The target is a bacterial protein known as Pathogenicity locus.

Target sequence: MPFSKEEKEALIELKGVGPTVIKRFEEIGIHSLEELKQYNAEDIAETVASMLNTTCWKNSPQAKSAINAAISLAKK

Starting nanobody, numbered sequentially and not by an antibody scheme: EVQLLESGGGEVQPGGSLRLSCAASGFTVSNAVNSWYRQAPGKQREWVSTILPSGRTGYAESVKGRFTISRDNAKNTLYLQMSSLRAEDTAVYYCATTVAEIIGGVIELIRYWGQGTLVTVKP

Predicted complex (target, then binder):
């Protein structure tokens, strides 16, 4: 089940958080801000790296910054 | 073929404990994102807990301090230890997993669900 429309609208307004970032969250099984706020950016980036067999997010300050913005929103 | 077989549900008194199991086959639990969800009668399914491949865990606020998610990699099994059970914990509990699979030469993340196990907390 995806993020709600309201959650997606809030996320997409964040710098660096586009449809691709939101889809990555959903692909690894994170479908709500309640779930997202449980983790730090390193947790998310490592999960993506191990499951998709890529280091693009793990080694990207831009990706970590976007994930951090999303987590900060979830904690509000 | 990915399969998830839940067990351990039943009736319990308030304040009691139960341990749910989710026996997995067709994938390695330590390489997946594994979660528990629950659905009470007349309500929407809600997230309960997740364990990431790294071993990091997350919990819904309503269960923090009472429920513990874990896995046994040797048995390829996911667990939910439930303690201090309350009437509002009565629900069908589902395990869910997100697994990386190679389909047509591409890695895809696929979500699988168990059939559920009923937990009833009686007065």
């Amino acid at each position: 089940m995806p993020f709600s429309k309201e959650e997606k609208e809030a996320l997409i307004e964040l710098k660096g958080v586009g449809p691709t970032v939101i889809k990555r969250f959903e692909e690894i099984g994170i479908h709500s801000l309640e779930e997202l706020k449980q983790y730090n950016a390193e947790d998310i980036a490592e999960t993506v790296a191990s499951m998709l067999n890529t280091t693009c997010w793990k080694n990207s300050p831009q990706a970590k910054s976007a994930i951090n913005a999303a987590i900060s929103l979830a904690k509000k | 073929e990915v399969q998830l077989l839940e067990s351990g549900g039943g009736e319990v008194q308030p304040g009691g404990s139960l341990r749910l199991s989710c026996a997995a086959s067709g994938f390695t639990v330590s390489n997946a994102v594994n979660s528990w969800y629950r659905q009470a009668p007349g309500k929407q399914r809600e997230w309960v807990s997740t364990i990431l491949p790294s071993g990091r865990t997350g919990y819904a606020e309503s269960v923090k301090g009472r429920f513990t998610i874990s896995r046994d990699n040797a048995k390829n099994t996911l667990y939910l230890q439930m303690s201090s059970l309350r009437a509002e914990d009565t629900a069908v509990y589902y395990c869910a997993t997100t697994v990386a699979e190679i389909i047509g030469g591409v890695i895809e993340l696929i979500r699988y669900w168990g059939q559920g196990t009923l937990v009833t907390v009686k007065p």

All structures and binding changes here are computed predictions for each variant, not measurements.

In which direction does Val29→Leu, in the binder's CDR1, push binding?

Result: Nowhere; predicted binding stays about where it was. Neither valine nor the longer leucine keeps a steady contact with the target, so the extra carbon seems to have nothing to act on. The starting nanobody remains the working design, the one on which the next mutant is built.

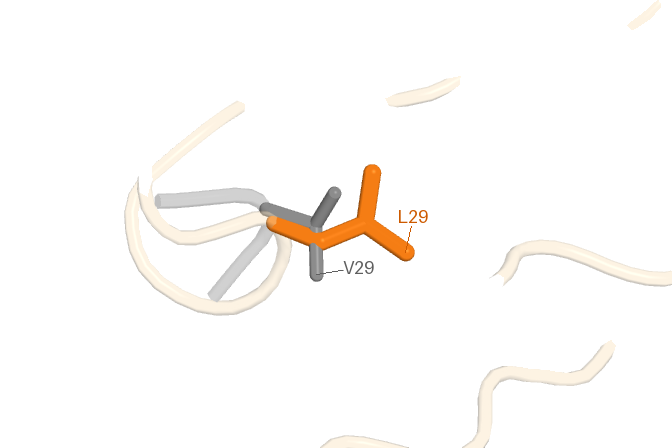
Val29→Leu, with the old side chain in gray and the new in orange; target residues, blue in these close-ups, are too distant to appear here. The close-ups each come from a single predicted structure, whose polar contacts are dashed; some don't hold up in repeat predictions, and the text doesn't count them.

Does Val33→Ala, also in CDR1, make the binder bind the target better?

Result: No, it is predicted to bind far worse. Val33 rests against the target's Ile28 and Met51, two hydrophobic helix residues. With alanine, the binder cannot be placed on the target with confidence, so there are no new contacts to inspect. A lone methyl group is probably too small to cover this patch. Valine stays.

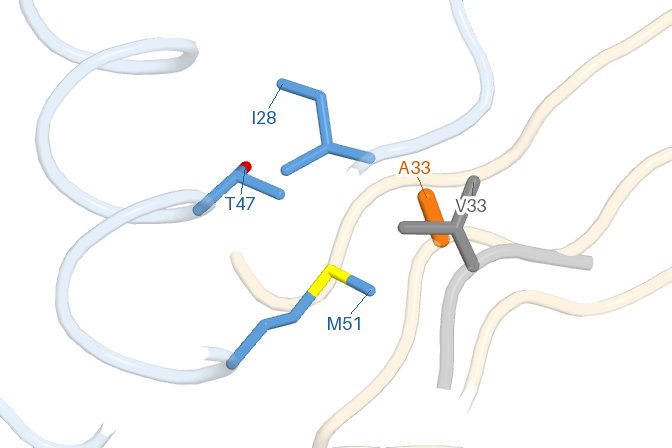
Val33→Ala beside the target's Ile28, Thr47 and Met51.

Does Thr57→Leu, in CDR2, favour or disfavour binding?

Result: It is predicted to do neither. Threonine only grazes the target's Tyr39, and leucine does the same. A greasier side chain presumably earns little unless it can bury itself against something, and the mutation is set aside.

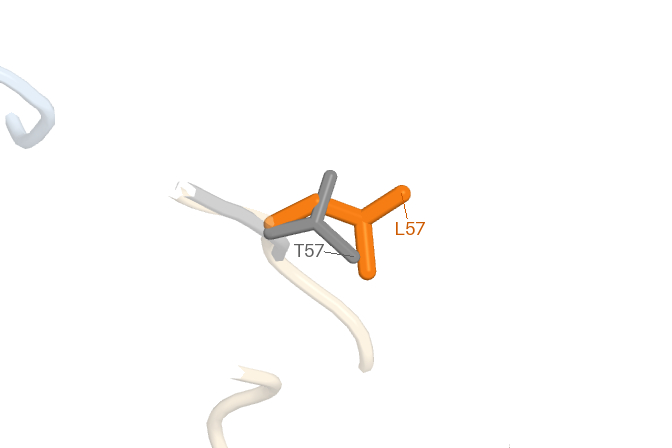
Thr57→Leu, with no target residue near enough to be drawn.

Does the CDR3 mutant Thr98→Ile retain, exceed or fall short of the working design's binding?

Result: It exceeds it in the prediction. Both side chains lie against the target's Ile28, while the binder's Leu109 gives up its own contact with that residue. Isoleucine keeps threonine's branched shape but replaces the hydroxyl with hydrocarbon, which plausibly suits a nonpolar partner without adding much bulk. Ile98 joins the working design.

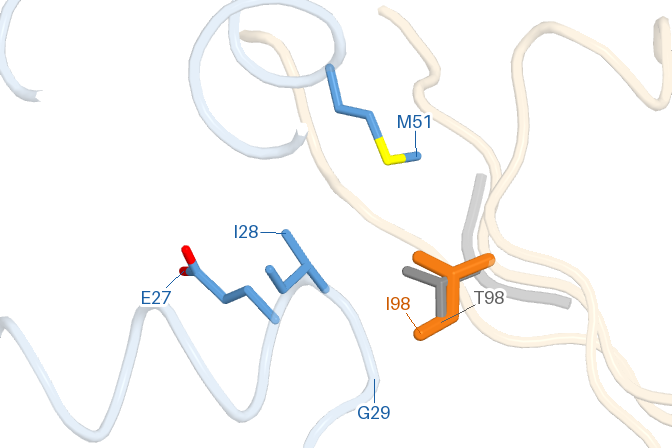
Thr98→Ile with the target's Glu27, Ile28, Gly29 and Met51.

Were the binder to carry Gly58→Ala in CDR2, how would it fare?

Result: Likely better than the working design. Glycine hardly reaches the target's Gln38 and Tyr39, whereas alanine settles against both. The added methyl may fill a small gap, and alanine also restricts a backbone that glycine leaves flexible.

Other contacts shift too. The binder's Tyr37 gains a hydrogen bond to target His31, its Trp47 trades target Gln38 for His31, its Pro53 moves from target Met51 to Thr47, and its Lys64 loses a hydrogen bond to target Gln38. The benefit may therefore extend beyond the methyl's own packing. Ala58 is carried forward.

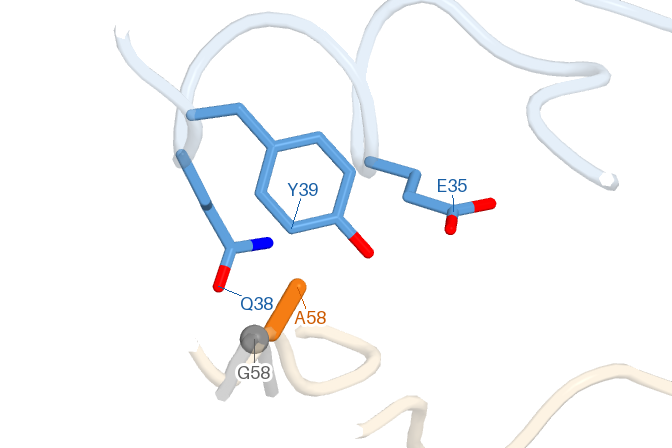
Gly58→Ala next to the target's Glu35, Gln38 and Tyr39.

Is the effect of Val106→Ile, in CDR3, on affinity enhancing, neutral or detrimental?

Result: Neutral, as modelled. Neither residue makes a lasting contact with the target, a reminder that belonging to a CDR does not put a side chain in the interface. The working design keeps Val106.

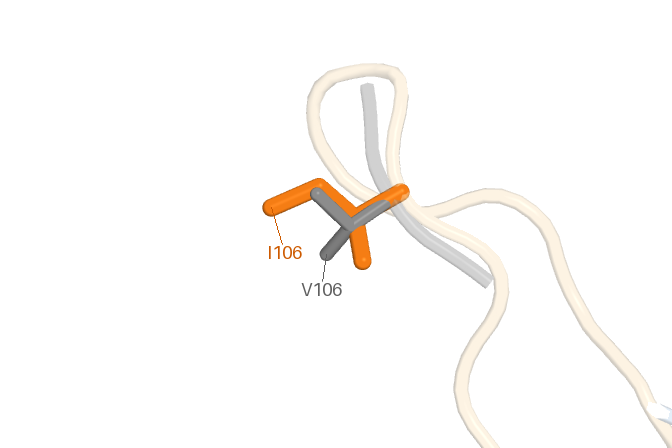
Val106→Ile, with no target residue within drawing distance.

Which way does Thr50→Met, in CDR2, move binding?

Result: Sharply downward in the prediction. Threonine just brushes the target's Glu35 and Tyr39, while methionine presses on Gly29 and Tyr39. Meanwhile the binder's Trp47 loses its packing with target His31 and Glu34, and the binder's Glu61 comes close to that same Glu34, pairing two negative charges. A new hydrogen bond from binder Arg111 to target His31 does not make up the difference. The long side chain seems to nudge the surrounding interface out of place, and Thr50 stays.

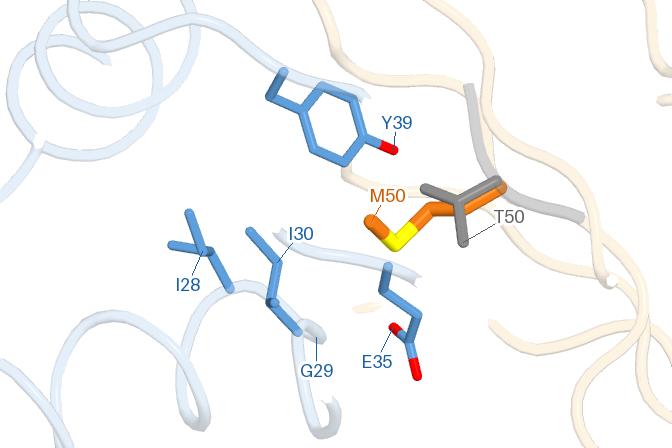
Thr50→Met among the target's Ile28, Gly29, Ile30, Glu35 and Tyr39.

Does Leu109→Phe, in CDR3, improve binding?

Result: No, computed binding is much worse. Phenylalanine meets the same target residues as leucine: Glu27, Met51 and Leu52. The binder even adds contacts, from Val33 to target Ile28 and from Ile98 to target Met51, so the contacts alone do not explain the drop. A flat, rigid ring may simply fit this surface less well. Leucine is kept.

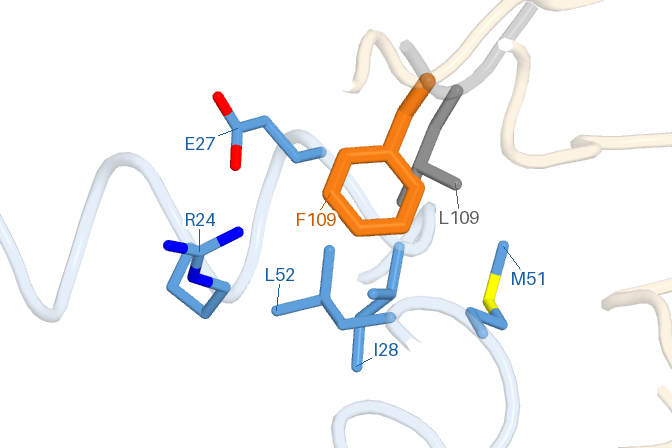
Leu109→Phe with the target's Arg24, Glu27, Ile28, Met51 and Leu52.

Is binding favoured or disfavoured by Leu52→Tyr in the binder's CDR2?

Result: It is predicted to be strongly disfavoured. The binder's Leu52 leans on the target's Tyr39, and with tyrosine in its place no reliable arrangement of the complex emerges. Two aromatic rings can pack well together, but that takes room and the proper angle, which this site may not offer. The mutation is dropped.

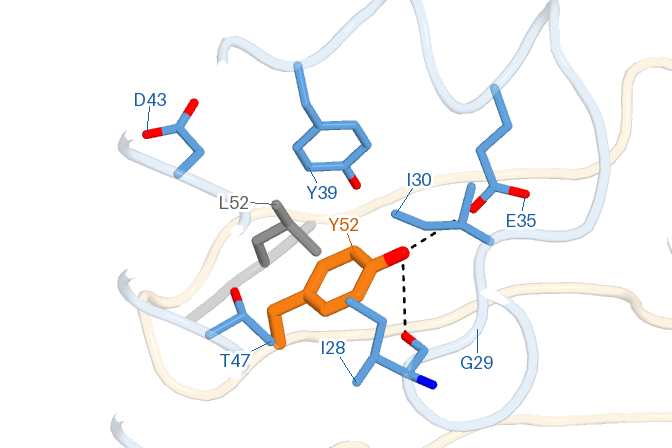
The binder's Leu52→Tyr with target residues including Glu35, Tyr39, Asp43 and Thr47.

Does the CDR2 mutant Ser54→Asn match, surpass or fall below the working design?

Result: It surpasses it in predicted binding. Serine makes a hydrogen bond to the target's Asp43. Asparagine keeps that partner and also bonds to the target's Glu46, about a helical turn away. Its amide reaches farther than a serine hydroxyl and has two hydrogens to donate, which probably lets it serve both acidic side chains. Asn54 enters the working design alongside Ala58 and Ile98.

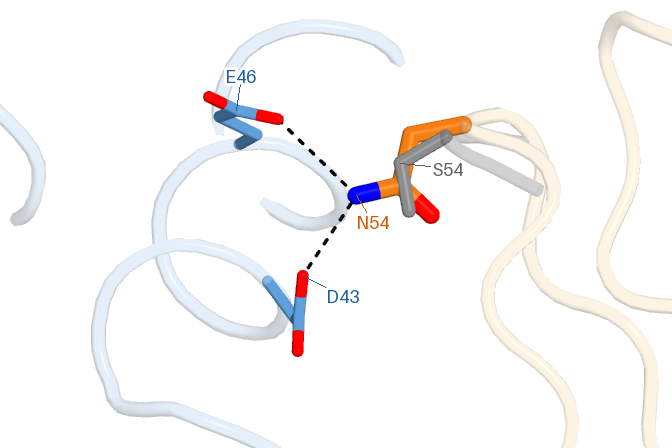
Ser54→Asn beside the target's Asp43 and Glu46.

How would the binder fare if it carried Ala58→Ser?

Result: Likely far worse than the working design. Serine still sits against the target's Gln38 and Tyr39, and it adds a hydrogen bond to Tyr39, so the contacts give no obvious reason for the loss. One possibility is that stripping water from a hydroxyl in this snug spot costs more than the new bond repays. Ala58 stays.

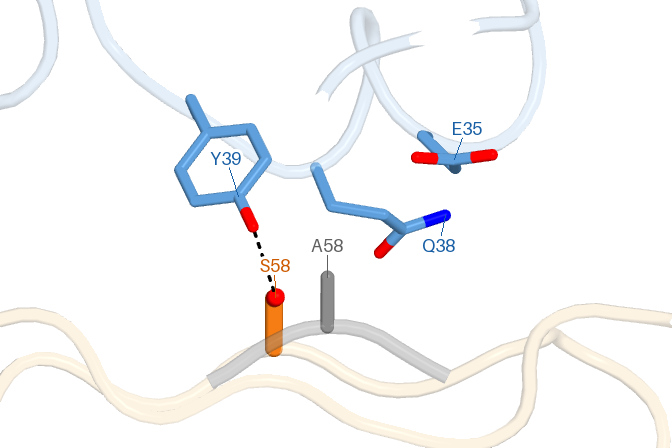
Ala58→Ser next to the target's Glu35, Gln38 and Tyr39.

How should Ile98→His be classed for affinity: enhancing, neutral or detrimental?

Result: Strongly detrimental, as computed. Histidine keeps the contact with target Ile28 and extends to Gly29. The binder's Val33 picks up target Ile28, but its Ala100 loses target Met51. A polar ring is probably a poor substitute for an aliphatic side chain on this hydrophobic patch, even though it touches more residues. The working design retains Ile98.

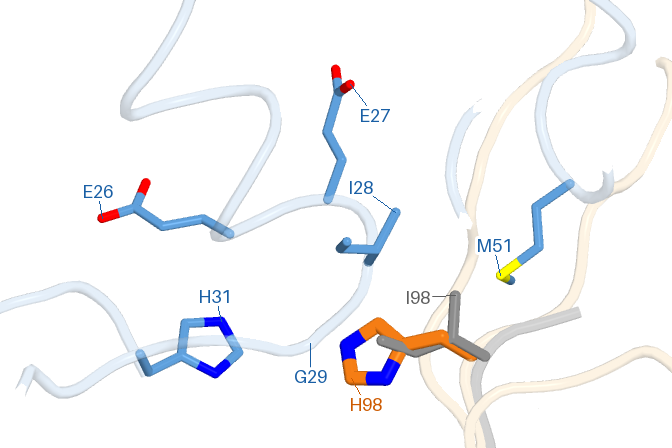
Ile98→His with target residues including Ile28, Gly29, His31 and Met51.

In which direction does Arg56→Asn, in CDR2, send binding?

Result: Downward, according to the prediction. Arginine lies along the target's Tyr39 and Asp43 and forms a salt bridge with the aspartate. Asparagine still touches Asp43 and hydrogen-bonds to it, but the charge pairing and the Tyr39 contact are gone. A short, neutral amide apparently cannot replace both the length and the charge of arginine, so Arg56 remains.

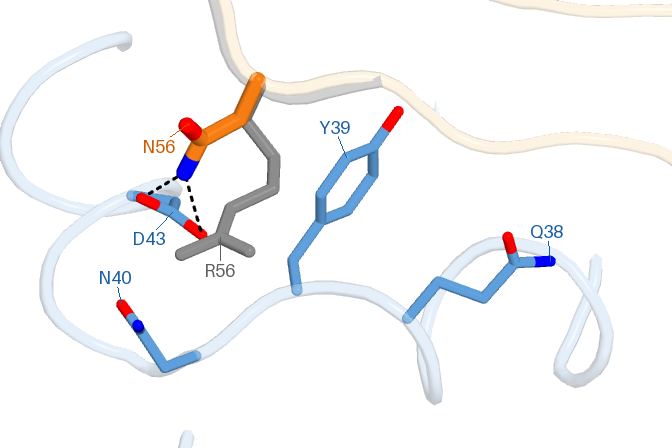
Arg56→Asn near the target's Gln38, Tyr39, Asn40 and Asp43.

Does Tyr59→Phe, in CDR2, make the binder hold the target better?

Result: No, modelled binding stays about the same. This position hydrogen-bonds to the target's Gln38 through the backbone, and phenylalanine preserves that bond. The tyrosine hydroxyl thus appears to contribute little. With nothing gained, the working design keeps Tyr59.

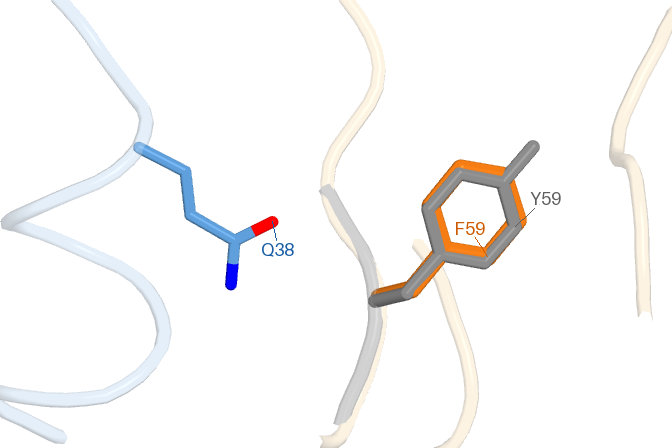
Tyr59→Phe beside the target's Gln38.

Does Pro53→Leu, in CDR2, work for or against binding?

Result: Neither, in the prediction. In the working design proline touches the target's Thr47, whereas leucine touches Met51, a turn farther along the helix. Exchanging one packing contact for another seems to be an even trade, and Pro53 is left in place.

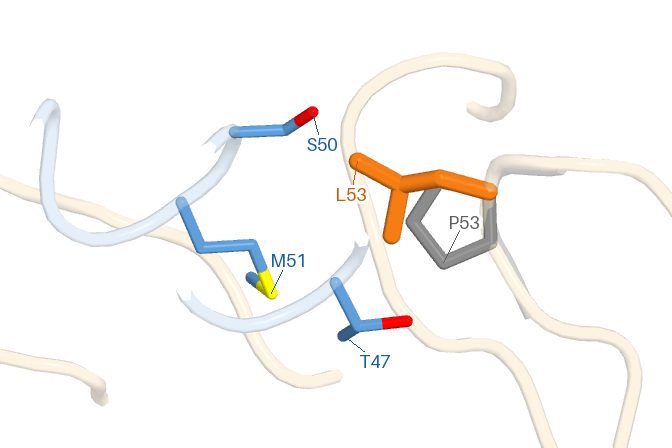
Pro53→Leu with the target's Thr47, Ser50 and Met51.

With Asn54 now in the binder, does Leu109→Phe retain, exceed or fall short of the working design's binding?

Result: It is predicted to fall far short. Leucine here contacts the target's Glu27, Ile28, Met51 and Leu52. Phenylalanine keeps all but Ile28, while the binder's Ile98 gains target Met51. The same outcome on two backgrounds strengthens the inference that this site prefers leucine's shape to an aromatic ring. Leu109 stays.

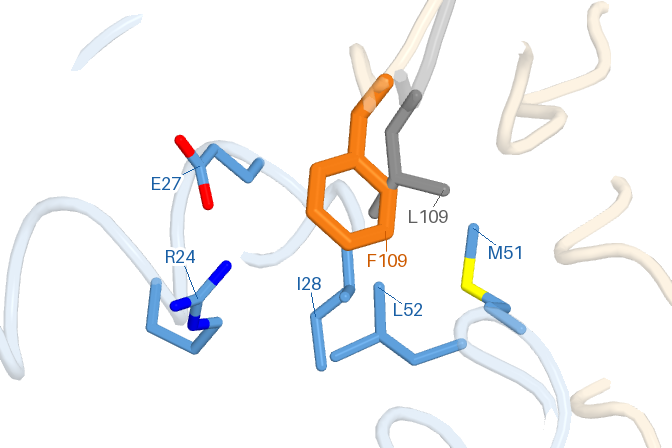
Leu109→Phe among the target's Arg24, Glu27, Ile28, Met51 and Leu52.

Were Ile98→Tyr introduced, how would the binder do against the target?

Result: Likely much worse than the working design. Tyrosine leaves the target's Ile28 to lie against Gly29 and His31, with a hydrogen bond to the latter. The binder's Ala100 also loses target Met51, as it does with histidine at position 98. Both rings may be too bulky for CDR3 to sit closely on the hydrophobic patch. Ile98 is kept.

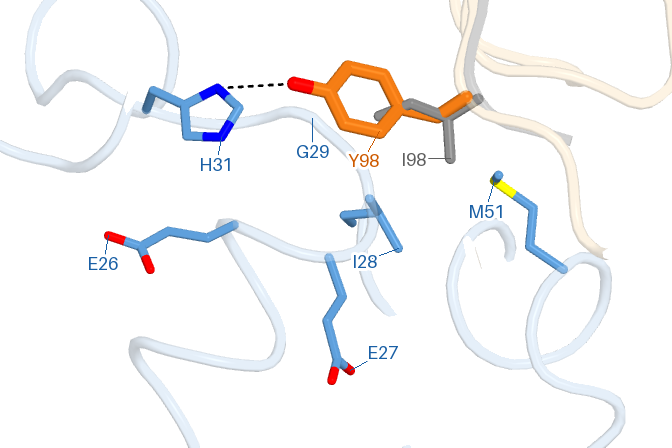
Ile98→Tyr with target residues including Ile28, Gly29, His31 and Met51.

Is Val33→Ile enhancing, neutral or detrimental for affinity?

Result: Detrimental, as modelled. In the working design valine contacts the target's Met51. Isoleucine reaches Ile28 and Thr47 as well, but the binder's Pro53 loses its hold on that threonine, suggesting that the added carbon crowds a neighbour. Since alanine also does poorly here, valine looks close to the size this spot accepts, and it remains.

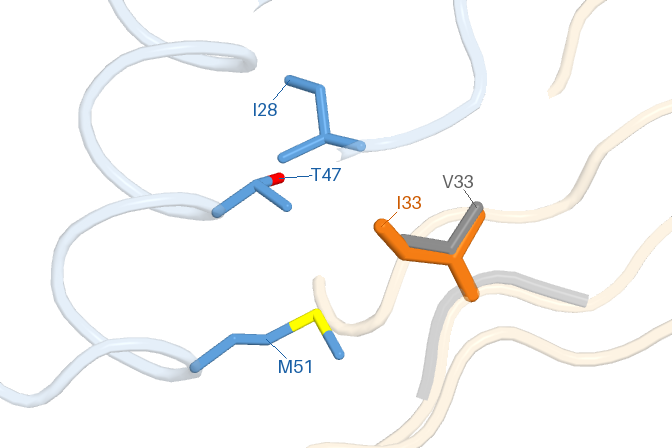
Val33→Ile beside the target's Ile28, Thr47 and Met51.

Which way does Leu52→Val, in the binder's CDR2, push binding?

Result: Steeply downward in the prediction. Both side chains touch the target's Tyr39, so the contacts do not account for the difference. Valine is shorter and branches nearer the backbone, and may fill the space less completely. Together with the tyrosine mutant, this suggests that the site needs leucine's particular size and shape. The binder keeps Leu52.

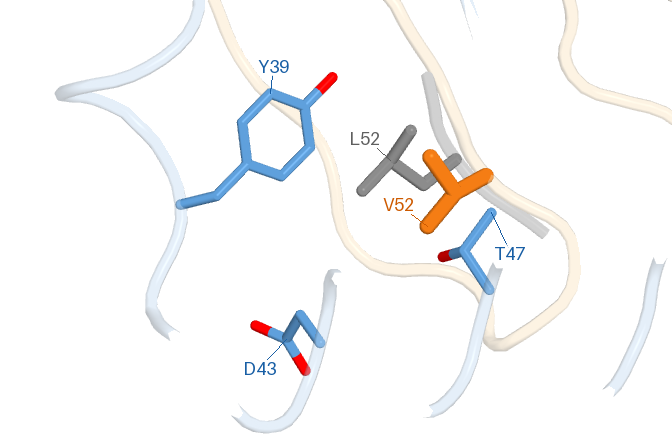
The binder's Leu52→Val near the target's Tyr39, Asp43 and Thr47.

The best design overall carries Ser54→Asn/Gly58→Ala/Thr98→Ile. It is predicted to bind far better than the starting nanobody, and its interface is modelled with confidence.

Final sequence: EVQLLESGGGEVQPGGSLRLSCAASGFTVSNAVNSWYRQAPGKQREWVSTILPNGRTAYAESVKGRFTISRDNAKNTLYLQMSSLRAEDTAVYYCATIVAEIIGGVIELIRYWGQGTLVTVKP

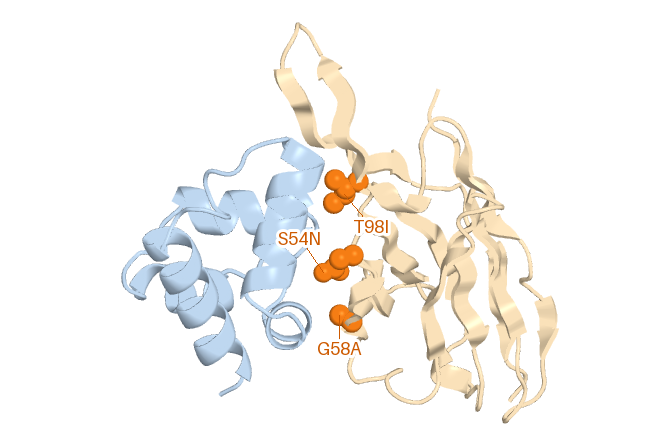
The final complex, with the target in pale blue, the binder in pale orange and the side chains of Ser54→Asn/Gly58→Ala/Thr98→Ile as orange spheres.

The predictions favour a binder that covers the target's hydrophobic patch of Ile28, Met51 and Leu52 with closely fitted aliphatic side chains. On the binder, that means valine at 33, isoleucine at 98 and leucine at 109, supported by Ala100 and Ile107. Around the target's Gln38 and Tyr39, they favour leucine at binder position 52, a small nonpolar alanine at 58 and a compact threonine at 50.

Polar groups are favoured where they meet the target's acidic Asp43 and Glu46: the binder's Asn54 hydrogen-bonds to both, and its Arg56 offers Asp43 a positive charge. The framework takes part too, with Trp47 against target Glu34 and Glu35 and Glu61 in a salt bridge with target Lys37, although neither binder position is tested by mutation.

The predictions argue against rings at binder positions 52, 98 and 109, against shrinking or enlarging the side chains at 33 and 52, and against methionine at 50, serine at 58 or asparagine at 56. The mutations tried at 29, 53, 57, 59 and 106 make little difference. Extra contacts and hydrogen bonds are no guarantee of better predicted binding here; the gains come from modest changes that match the size and polarity of the target surface they face.